Client: Here is my target, the putative metalloproteinase inhibitor tag-225 from Caenorhabditis elegans: CKCREQSTKESFCNAHWVSHVKVKVRVGKQGLPEGSERKGLNNLRYTVQHVEVFKKPSNMTTLPDEIFTPSEAPACGLKIAAGHEYLLAGRVEGPNALYTVLCGQVLPDDRSQTSFENVLEWKNVPQTLQSQVKSIKC

And here is the starting design, a 69-residue minibinder: GISPRMQRLVDLLENMEFGDEPKKGERILKRLIRQVKNGEISEEEFERLLFEQFPEYASDIRWIIRAVQ

Predicted starting complex, target first:
């Protein structure tokens, strides 16, 4: 999976939601490879706590606690660790499902600050980026 | 042994990643899996005990159970 480089503002403004999340549990169907296809059975499901929401769709009072991602690497599935905190961004699929992929995550404009990672654990989010996500206007 | 459905459930459960007390959760889960595979508990009792032992993950367990139906 290869990701187009985006500025901090571009990725933030393209995302439907942006949140500081704590990952409580990951559940997946990676144990069902035979006959599996890209249906509901081919996603990883993360249950999270939204510690702070920086952006959400206007039609949602709160973000759901469940976030889905493809289980397959060619589909840009996002692997994050339960028990860890992240700055995450994604889109809404269907009526209200939060969806995320490896690409389009919110990163500093200077990627050397994050060792060129595609997603940031919260502890590695620079203070400047933390301030920026609270003030970006799209 | 266990049914093919229960084997699929066990496979998904073994791939769960707990964020809180992961070693405790793993230990409990391995015990329950051994018990259902050995016939010490029924498949119905295994599912009941999952909810009893992991109440904070009840919605996640329901999702897994639906996924193997």
């Amino acid at each position: 999976c290869k990701c187009r480089e985006q500025s901090t503002k571009e990725s933030f403004c393209n995302a439907h939601w942006v949140s500081h999340v704590k990952v409580k549990v990951r559940v997946g169907k990676q144990g069902l490879p035979e006959g599996s296809e890209r249906k509901g059975l081919n996603n990883l499901r993360y249950t999270v706590q939204h510690v702070e929401v920086f952006k959400k769709p206007s039609n949602m009072t709160t973000l759901p606690d469940e976030i889905f991602t493809p289980s397959e690497a060619p589909a840009c599935g996002l692997k994050i660790a339960a028990g860890h905190e992240y700055l995450l961004a994604g889109r809404v699929e269907g009526p209200n499902a939060l969806y995320t992929v490896l690409c389009g995550q919110v990163l500093p404009d200077d990627r050397s600050q994050t060792s060129f990672e595609n997603v940031l654990e919260w502890k590695n989010v620079p203070q400047t980026l933390q301030s920026q996500v609270k003030s970006i206007k799209c | 042994g266990i049914s093919p459905r229960m084997q699929r459930l066990v496979d998904l459960l073994e791939n769960m990643e707990f964020g809180d007390e992961p070693k405790k959760g793993e230990r409990i889960l391995k015990r329950l899996i051994r018990q259902v595979k050995n016939g010490e508990i029924s498949e119905e009792e295994f599912e009941r005990l999952l909810f009893e032992q992991f109440p904070e993950y009840a919605s996640d367990i329901r999702w897994i159970i639906r996924a193997v139906q």

What does the site look like?

Consultant: The binder meets a strand of the target and the loop that follows it, roughly Val23 to Gln30. A binder loop runs alongside the strand, with Glu17 and Gly19 making backbone-to-backbone hydrogen bonds to target Arg26 and Lys24, respectively. Glu17 also forms a salt bridge with that arginine, hydrogen bonds to the backbone of target Ala82 and rests against both.

Binder Met16, Tyr57, Asp60, Trp63 and Ile64 together cover a hydrophobic patch formed by target Val25 and Val27. All structures and binding outcomes here are computed, and none has been checked by experiment. Each candidate is built from and compared with the best design so far, which I call the template.

Client: What happens with L12M and G19A?

Consultant: Predicted binding is greatly reduced. In the template, binder Leu12 leans on target Lys29, and binder Gly19 pairs with the target strand. Methionine is more flexible than leucine, and alanine restricts the backbone more than glycine. The candidate has no reliable placement on the target, so I cannot say which change matters.

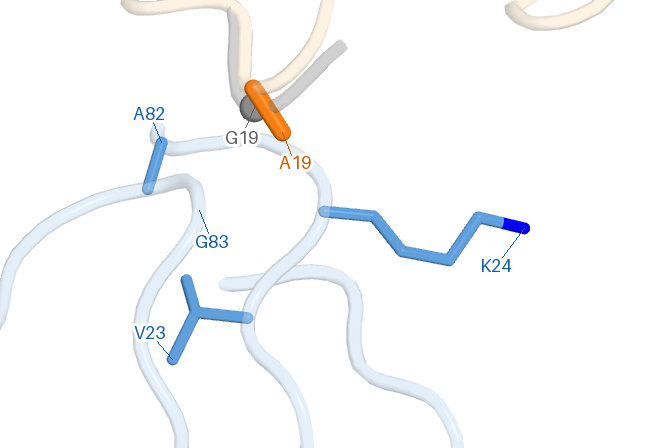
G19A near target Val23, Lys24 and Ala82, with the old side chain in gray, the new in orange and target residues in blue. Only one of the repeated predictions is pictured each time, with dashes for its possible hydrogen bonds; the text follows the consensus of the predictions, so the two can differ.

Client: And G19A paired with A67Q?

Consultant: Predicted affinity is far lower, again with no dependable bound structure. Binder Ala67, in the fourth helix, only grazes target Lys29, and glutamine is much longer. The recurrence of G19A casts suspicion on it without isolating it.

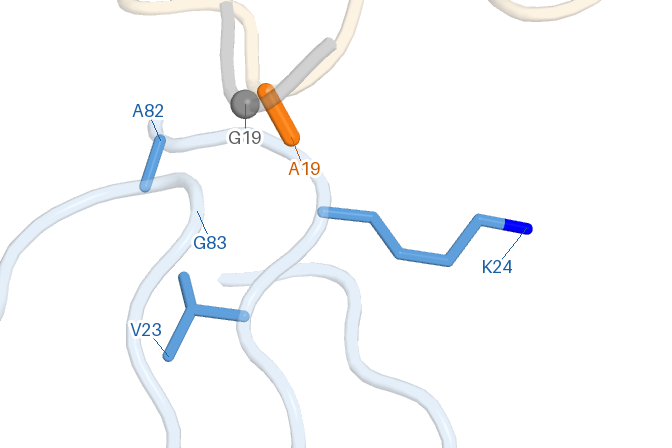
G19A beside target Val23, Lys24, Ala82 and Gly83.

Client: How about D11N, N15D and G19A?

Consultant: Predicted binding is reduced. Binder position 11 has no lasting target contact either way. Binder Asp15 keeps the asparagine's backbone hydrogen bond to target Arg26 and adds a salt bridge to it. Binder Ala19 keeps the strand pairing and touches target Lys24 and Ala82, while binder Met16 gains target Val25. Alanine can therefore fit, and these contacts do not explain the decline.

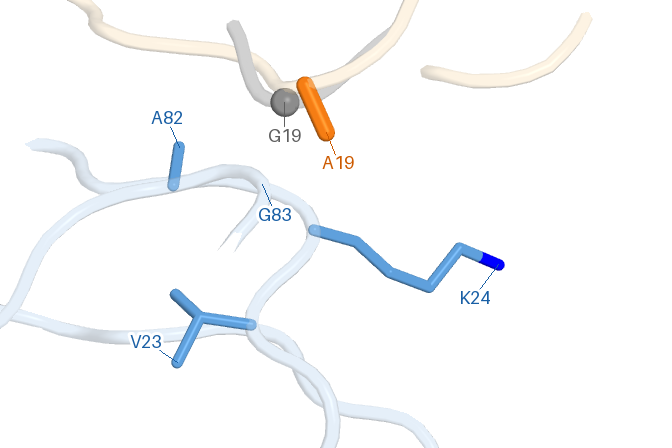
The G19A site, with target Lys24, Ala82 and their neighbors.

Client: What do L12I, M16F and E17D do?

Consultant: They sharply reduce predicted binding and leave the binder's position uncertain. Its Leu12, against target Lys29, becomes branched nearer the backbone, and its Met16, on target Val27, becomes a rigid ring. Its Glu17, the partner of target Arg26, is shortened by a carbon. Any of these could disturb the fit.

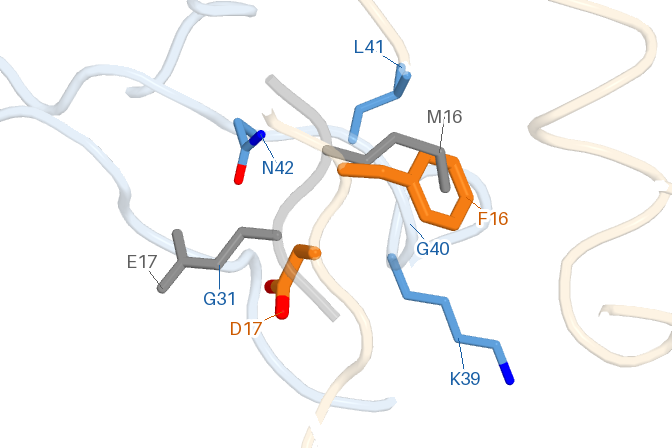
E17D and M16F, with the old binder laid onto the new pose near target Lys39, Leu41 and Asn42.

Client: What about S59K and I64A, in the fourth helix?

Consultant: Predicted affinity is much lower. Binder Ser59 has no steady partner, whereas binder Ile64 sits on target Val27. Alanine would remove much of that hydrophobic cover, a plausible cause, although there is no trustworthy complex to inspect.

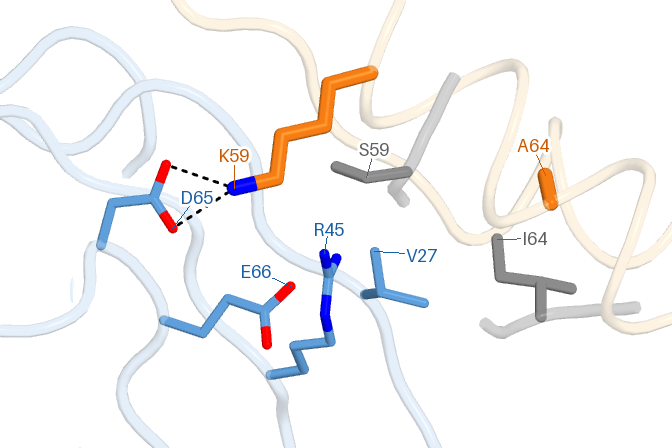
S59K and I64A with target Val27, Arg45, Asp65 and Glu66.

Client: Suppose the mutations are G19A, S59E and W63E.

Consultant: Predicted binding is strongly reduced, and no clear binding mode emerges. The template's Trp63 spreads across target Val27, Lys29, Arg45 and Phe68. A smaller, charged glutamate seems a poor substitute for that broad ring, though the other mutations may contribute.

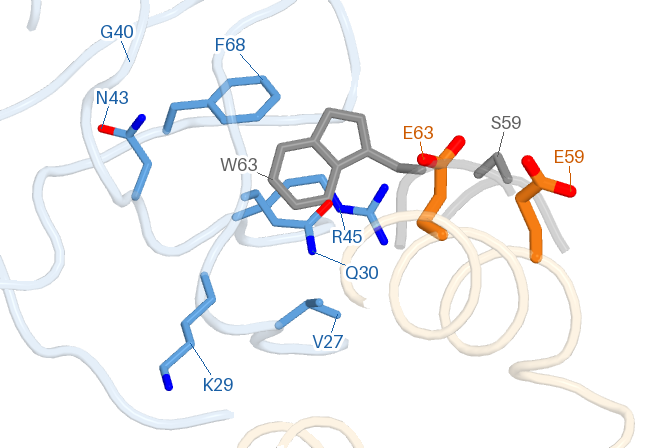
W63E and S59E among target Val27, Lys29, Arg45 and Phe68.

Client: And R8V, G19Q and W63M?

Consultant: This candidate has far lower predicted affinity and no settled placement. Binder Arg8 makes no lasting target contact, so I suspect the other changes. Methionine stays hydrophobic but lacks tryptophan's flat face, and glutamine adds bulk where the binder loop meets target Lys24.

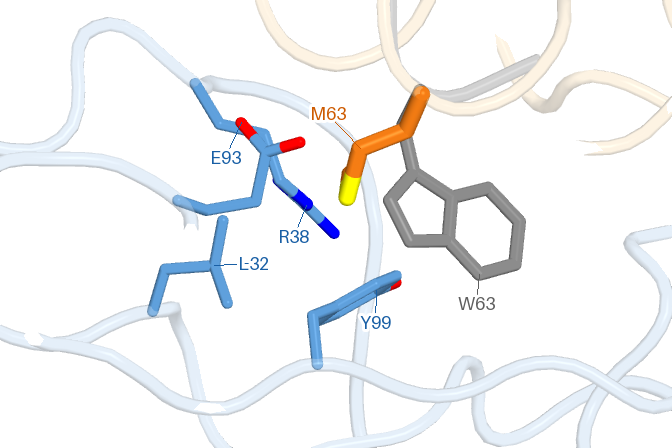
W63M, with the old binder overlaid on the new pose near target Leu32, Arg38, Glu93 and Tyr99.

Client: How do E17D, G19S and W63E fare?

Consultant: Predicted binding drops steeply. The mutations alter both strand-pairing residues of the binder and remove its ring over target Val27. The resulting model is too uncertain to separate their effects.

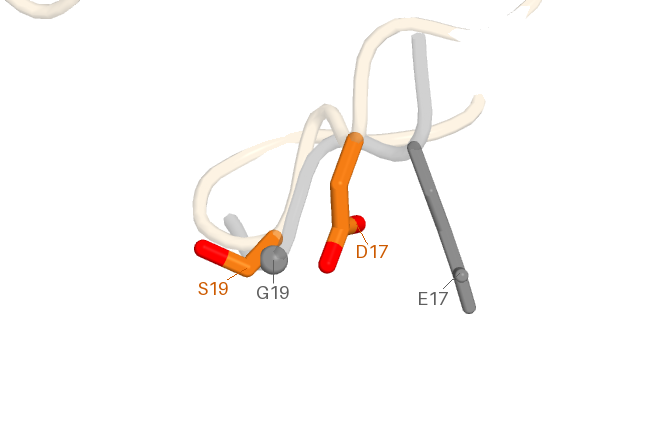
E17D and G19S, with the old binder laid onto the new pose and no target residue close enough to draw.

Client: What comes of L12M, F18M and S59K?

Consultant: Predicted binding is improved, and this becomes the template. Binder Lys59 forms a salt bridge with target Asp65, where serine had no steady contact. Binder Met12 gives up leucine's packing against target Lys29 and only brushes that region. Binder Met18 stays as peripheral as the phenylalanine, and binder Met16 gains target Val25. The new charge pair is the most appealing explanation, but it is not isolated. Since L12M and S59K are tolerated here, their earlier companions, G19A and I64A, look more suspect.

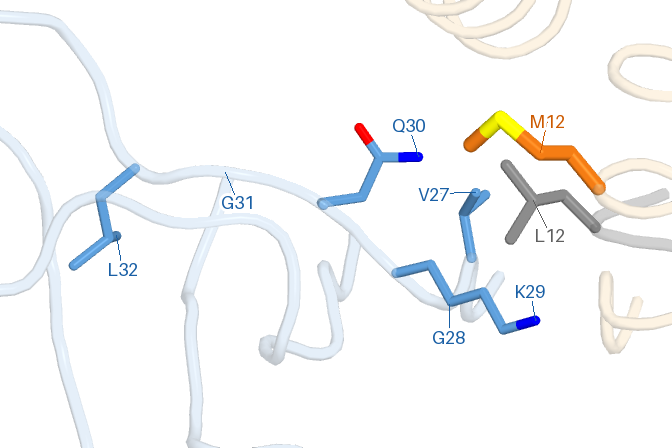
L12M beside the target stretch from Val27 to Leu32.

Client: From that template, what about N15S, E17D and D60N?

Consultant: Predicted affinity is much lower. Binder Ser15 loses the backbone hydrogen bond to target Arg26. Binder Asn60 keeps the aspartate's contacts with target Val25 and Thr47 but, being neutral, loses its salt bridge to target Arg45. Binder Asp17 retains all the glutamate's interactions, which points toward the other mutations. Packing also shifts elsewhere, with binder Trp63 trading target Gln30 for Glu66.

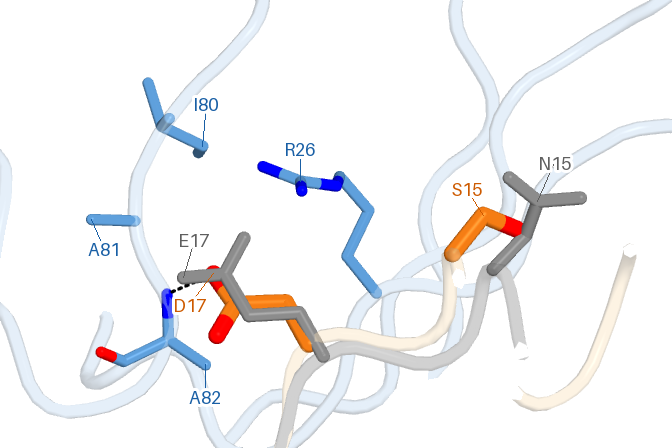
E17D and N15S with target Arg26, Ile80, Ala81 and Ala82.

Client: And E17I with I64N?

Consultant: Predicted binding is greatly reduced, with no credible docked arrangement. Isoleucine at binder position 17 cannot form a salt bridge with target Arg26, and asparagine at 64 offers a polar amide to hydrophobic target Val27. Both look like chemical mismatches.

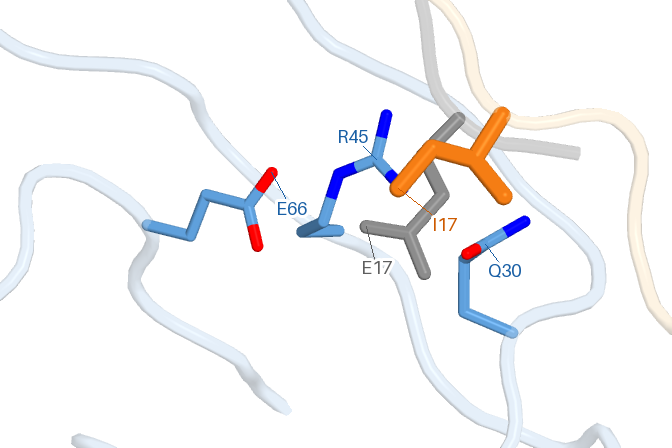
E17I, with the old binder superimposed on the new pose near target Gln30, Arg45 and Glu66.

Client: What about E17P, Y57W and I64F?

Consultant: They give far lower predicted affinity and an unresolved placement. Proline lacks both the charge and the backbone NH that binder Glu17 can offer target Arg26. The other mutations enlarge the side chains on target Val25 and Val27, possibly crowding them.

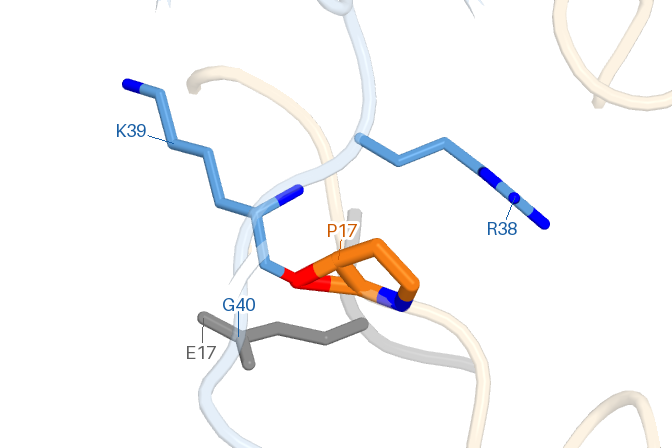
E17P, with the old binder laid onto the new pose near target Arg38, Lys39 and Gly40.

Client: How does D60E with A67S compare?

Consultant: Predicted affinity is higher, making this the new template. Binder Glu60 keeps target Val25 and the hydrogen bond to target Thr47, and its longer chain also reaches target Val27. The salt bridge to target Arg45 disappears, so that pairing appears dispensable and is unlikely to explain the D60N candidate alone.

Binder Ser67, like the alanine, only skims target Gln30. Elsewhere, binder Glu56 gains a backbone hydrogen bond to target Lys24, binder Tyr57 meets the same lysine, and binder Trp63 exchanges target Gln30 for Glu66. Fuller coverage of the strand may be the benefit, though neither mutation appears alone.

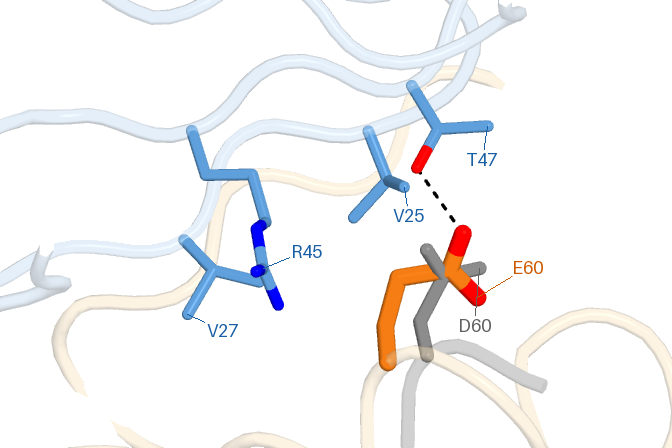
D60E with target Val25, Val27, Arg45 and Thr47.

Client: What do N15D, K23E and E52K give?

Consultant: Predicted binding is slightly improved, and all three pass into the template. Binder Asp15 preserves the backbone hydrogen bond to target Arg26, here without a salt bridge. Binder positions 23 and 52, in the second and third helices, have no steady target contact before or after. Binder Ser67 now hydrogen bonds to target Gln30, which may help, but the small gain cannot be assigned to one mutation.

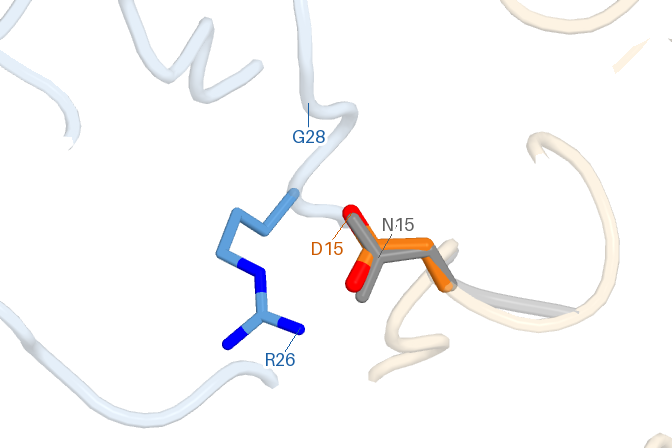
N15D next to target Arg26 and Gly28.

Client: And E17Y with Y57D?

Consultant: Predicted binding falls a long way, and the complex is poorly defined. The binder loses the acid facing target Arg26 and swaps the ring on target Val25 for a charge. Each new side chain probably suits its surroundings less well.

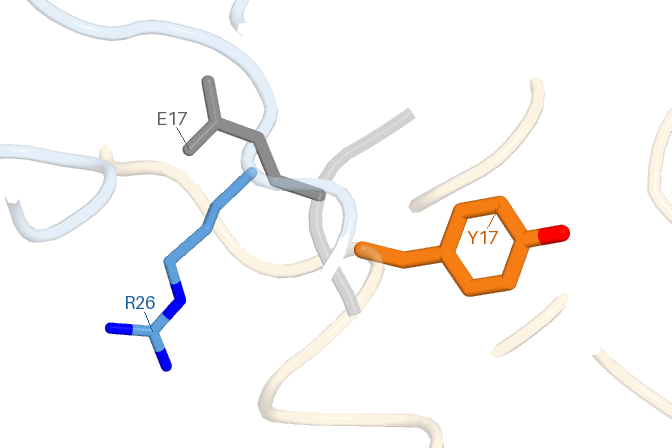
E17Y, with the old binder overlaid on the new pose near target Arg26.

Client: What about M12Y, Y57W and K59D?

Consultant: Predicted affinity is far lower, with no reliable geometry. Aspartate replaces the lysine paired with target Asp65, so attraction may become repulsion. Extra bulk at binder position 12, near the target loop, or at 57, on target Val25, could also interfere.

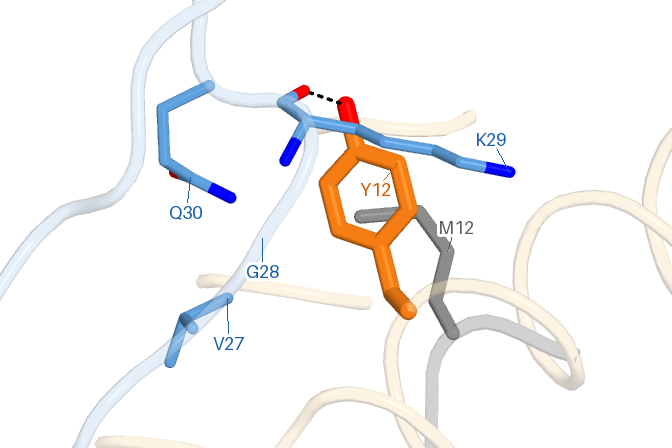
M12Y beside target Val27, Gly28, Lys29 and Gln30.

Client: How do D15Y, G19W and Y57Q turn out?

Consultant: Predicted binding is heavily reduced. Large rings replace small binder residues that hydrogen bond to target Arg26 and Lys24, while target Val25 loses its aromatic partner. Crowding and lost packing are reasonable guesses, but the new contacts cannot be read with confidence.

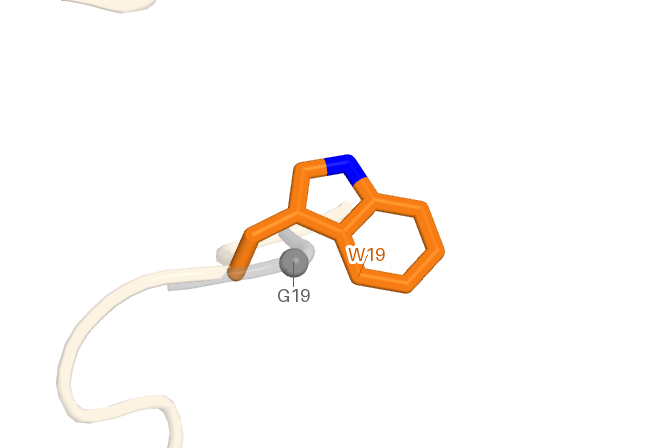
G19W, with the old binder laid onto the new pose and no target residue within drawing range.

Client: What happens with M16F, K59E and S67L?

Consultant: Predicted affinity is much lower. Binder Phe16 still covers target Val25 and Val27, but binder Glu59 loses the salt bridge to target Asp65, and binder Leu67 loses the hydrogen bond to target Gln30. Binder Glu60 also lets go of target Val27 and Thr47. New packing, including binder Asp15 against target Gly28 and Leu44, apparently does not make up for those losses.

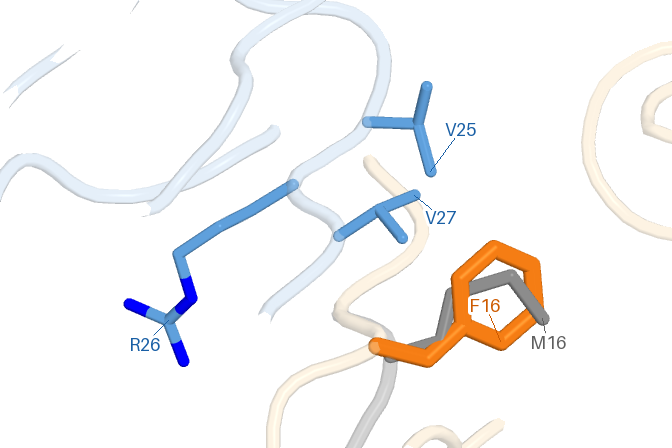
M16F against target Val25, Arg26 and Val27.

Client: And M16V, E17M and G19F?

Consultant: Predicted binding is severely reduced, with no convincing bound arrangement. In the binder loop, valine has less reach toward target Val25 and Val27, methionine offers no charge to target Arg26, and phenylalanine adds bulk by target Lys24. Any or all may be responsible.

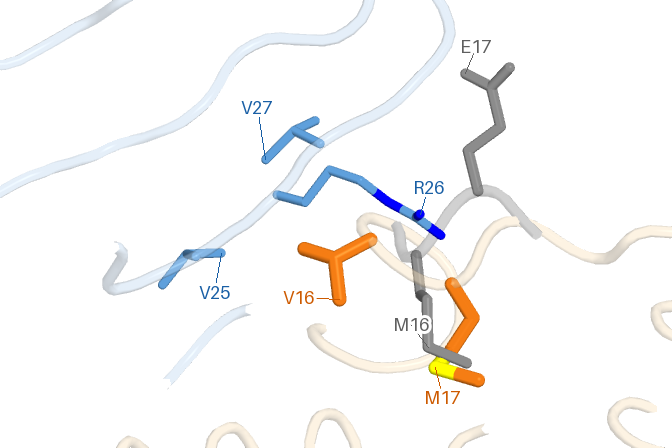
E17M and M16V, with the old binder superimposed on the new pose near target Val25, Arg26 and Val27.

Client: Which design comes out best overall?

Consultant: The template that gains N15D, K23E and E52K on top of L12M, F18M, S59K, D60E and A67S. Its predicted binding is greatly improved over the start, and its interface is modelled with confidence. Its sequence is: GISPRMQRLVDMLEDMEMGDEPEKGERILKRLIRQVKNGEISEEEFERLLFKQFPEYAKEIRWIIRSVQ

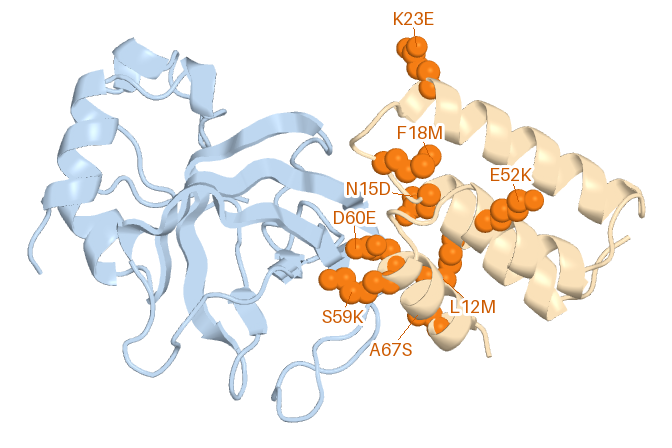
The whole final complex, with the target pale blue, the binder pale orange and side chains that differ from the start as orange spheres.

Client: So what does this target want from a binder?

Consultant: The predictions favor a binder loop that pairs its backbone with target Lys24 and Arg26. Binder position 17 suits an acid facing that arginine. Glutamate is the supported choice, since aspartate can make the same contacts but appears only in candidates with much lower predicted affinity. Binder position 15 takes asparagine or aspartate. Glycine is safest at 19, as every candidate replacing it fares worse, although always alongside other mutations.

They also favor close nonpolar cover over target Val25 and Val27. The binder supplies it with flexible Met16, aromatic Tyr57, broad Trp63, branched Ile64 and the carbon chain of Glu60, which also hydrogen bonds to target Thr47. Around that patch, they favor a positive side chain at binder position 59 for target Asp65, and a small polar one at 67 for target Gln30.

The changes to avoid, on these predictions, are bulk at binder position 19, loss of the acid at 17, a negative charge at 59, and smaller or more polar replacements at 57, 63 and 64. Larger rings at 57 and 64 find no support either. Because every candidate combines mutations, each of these preferences remains an inference.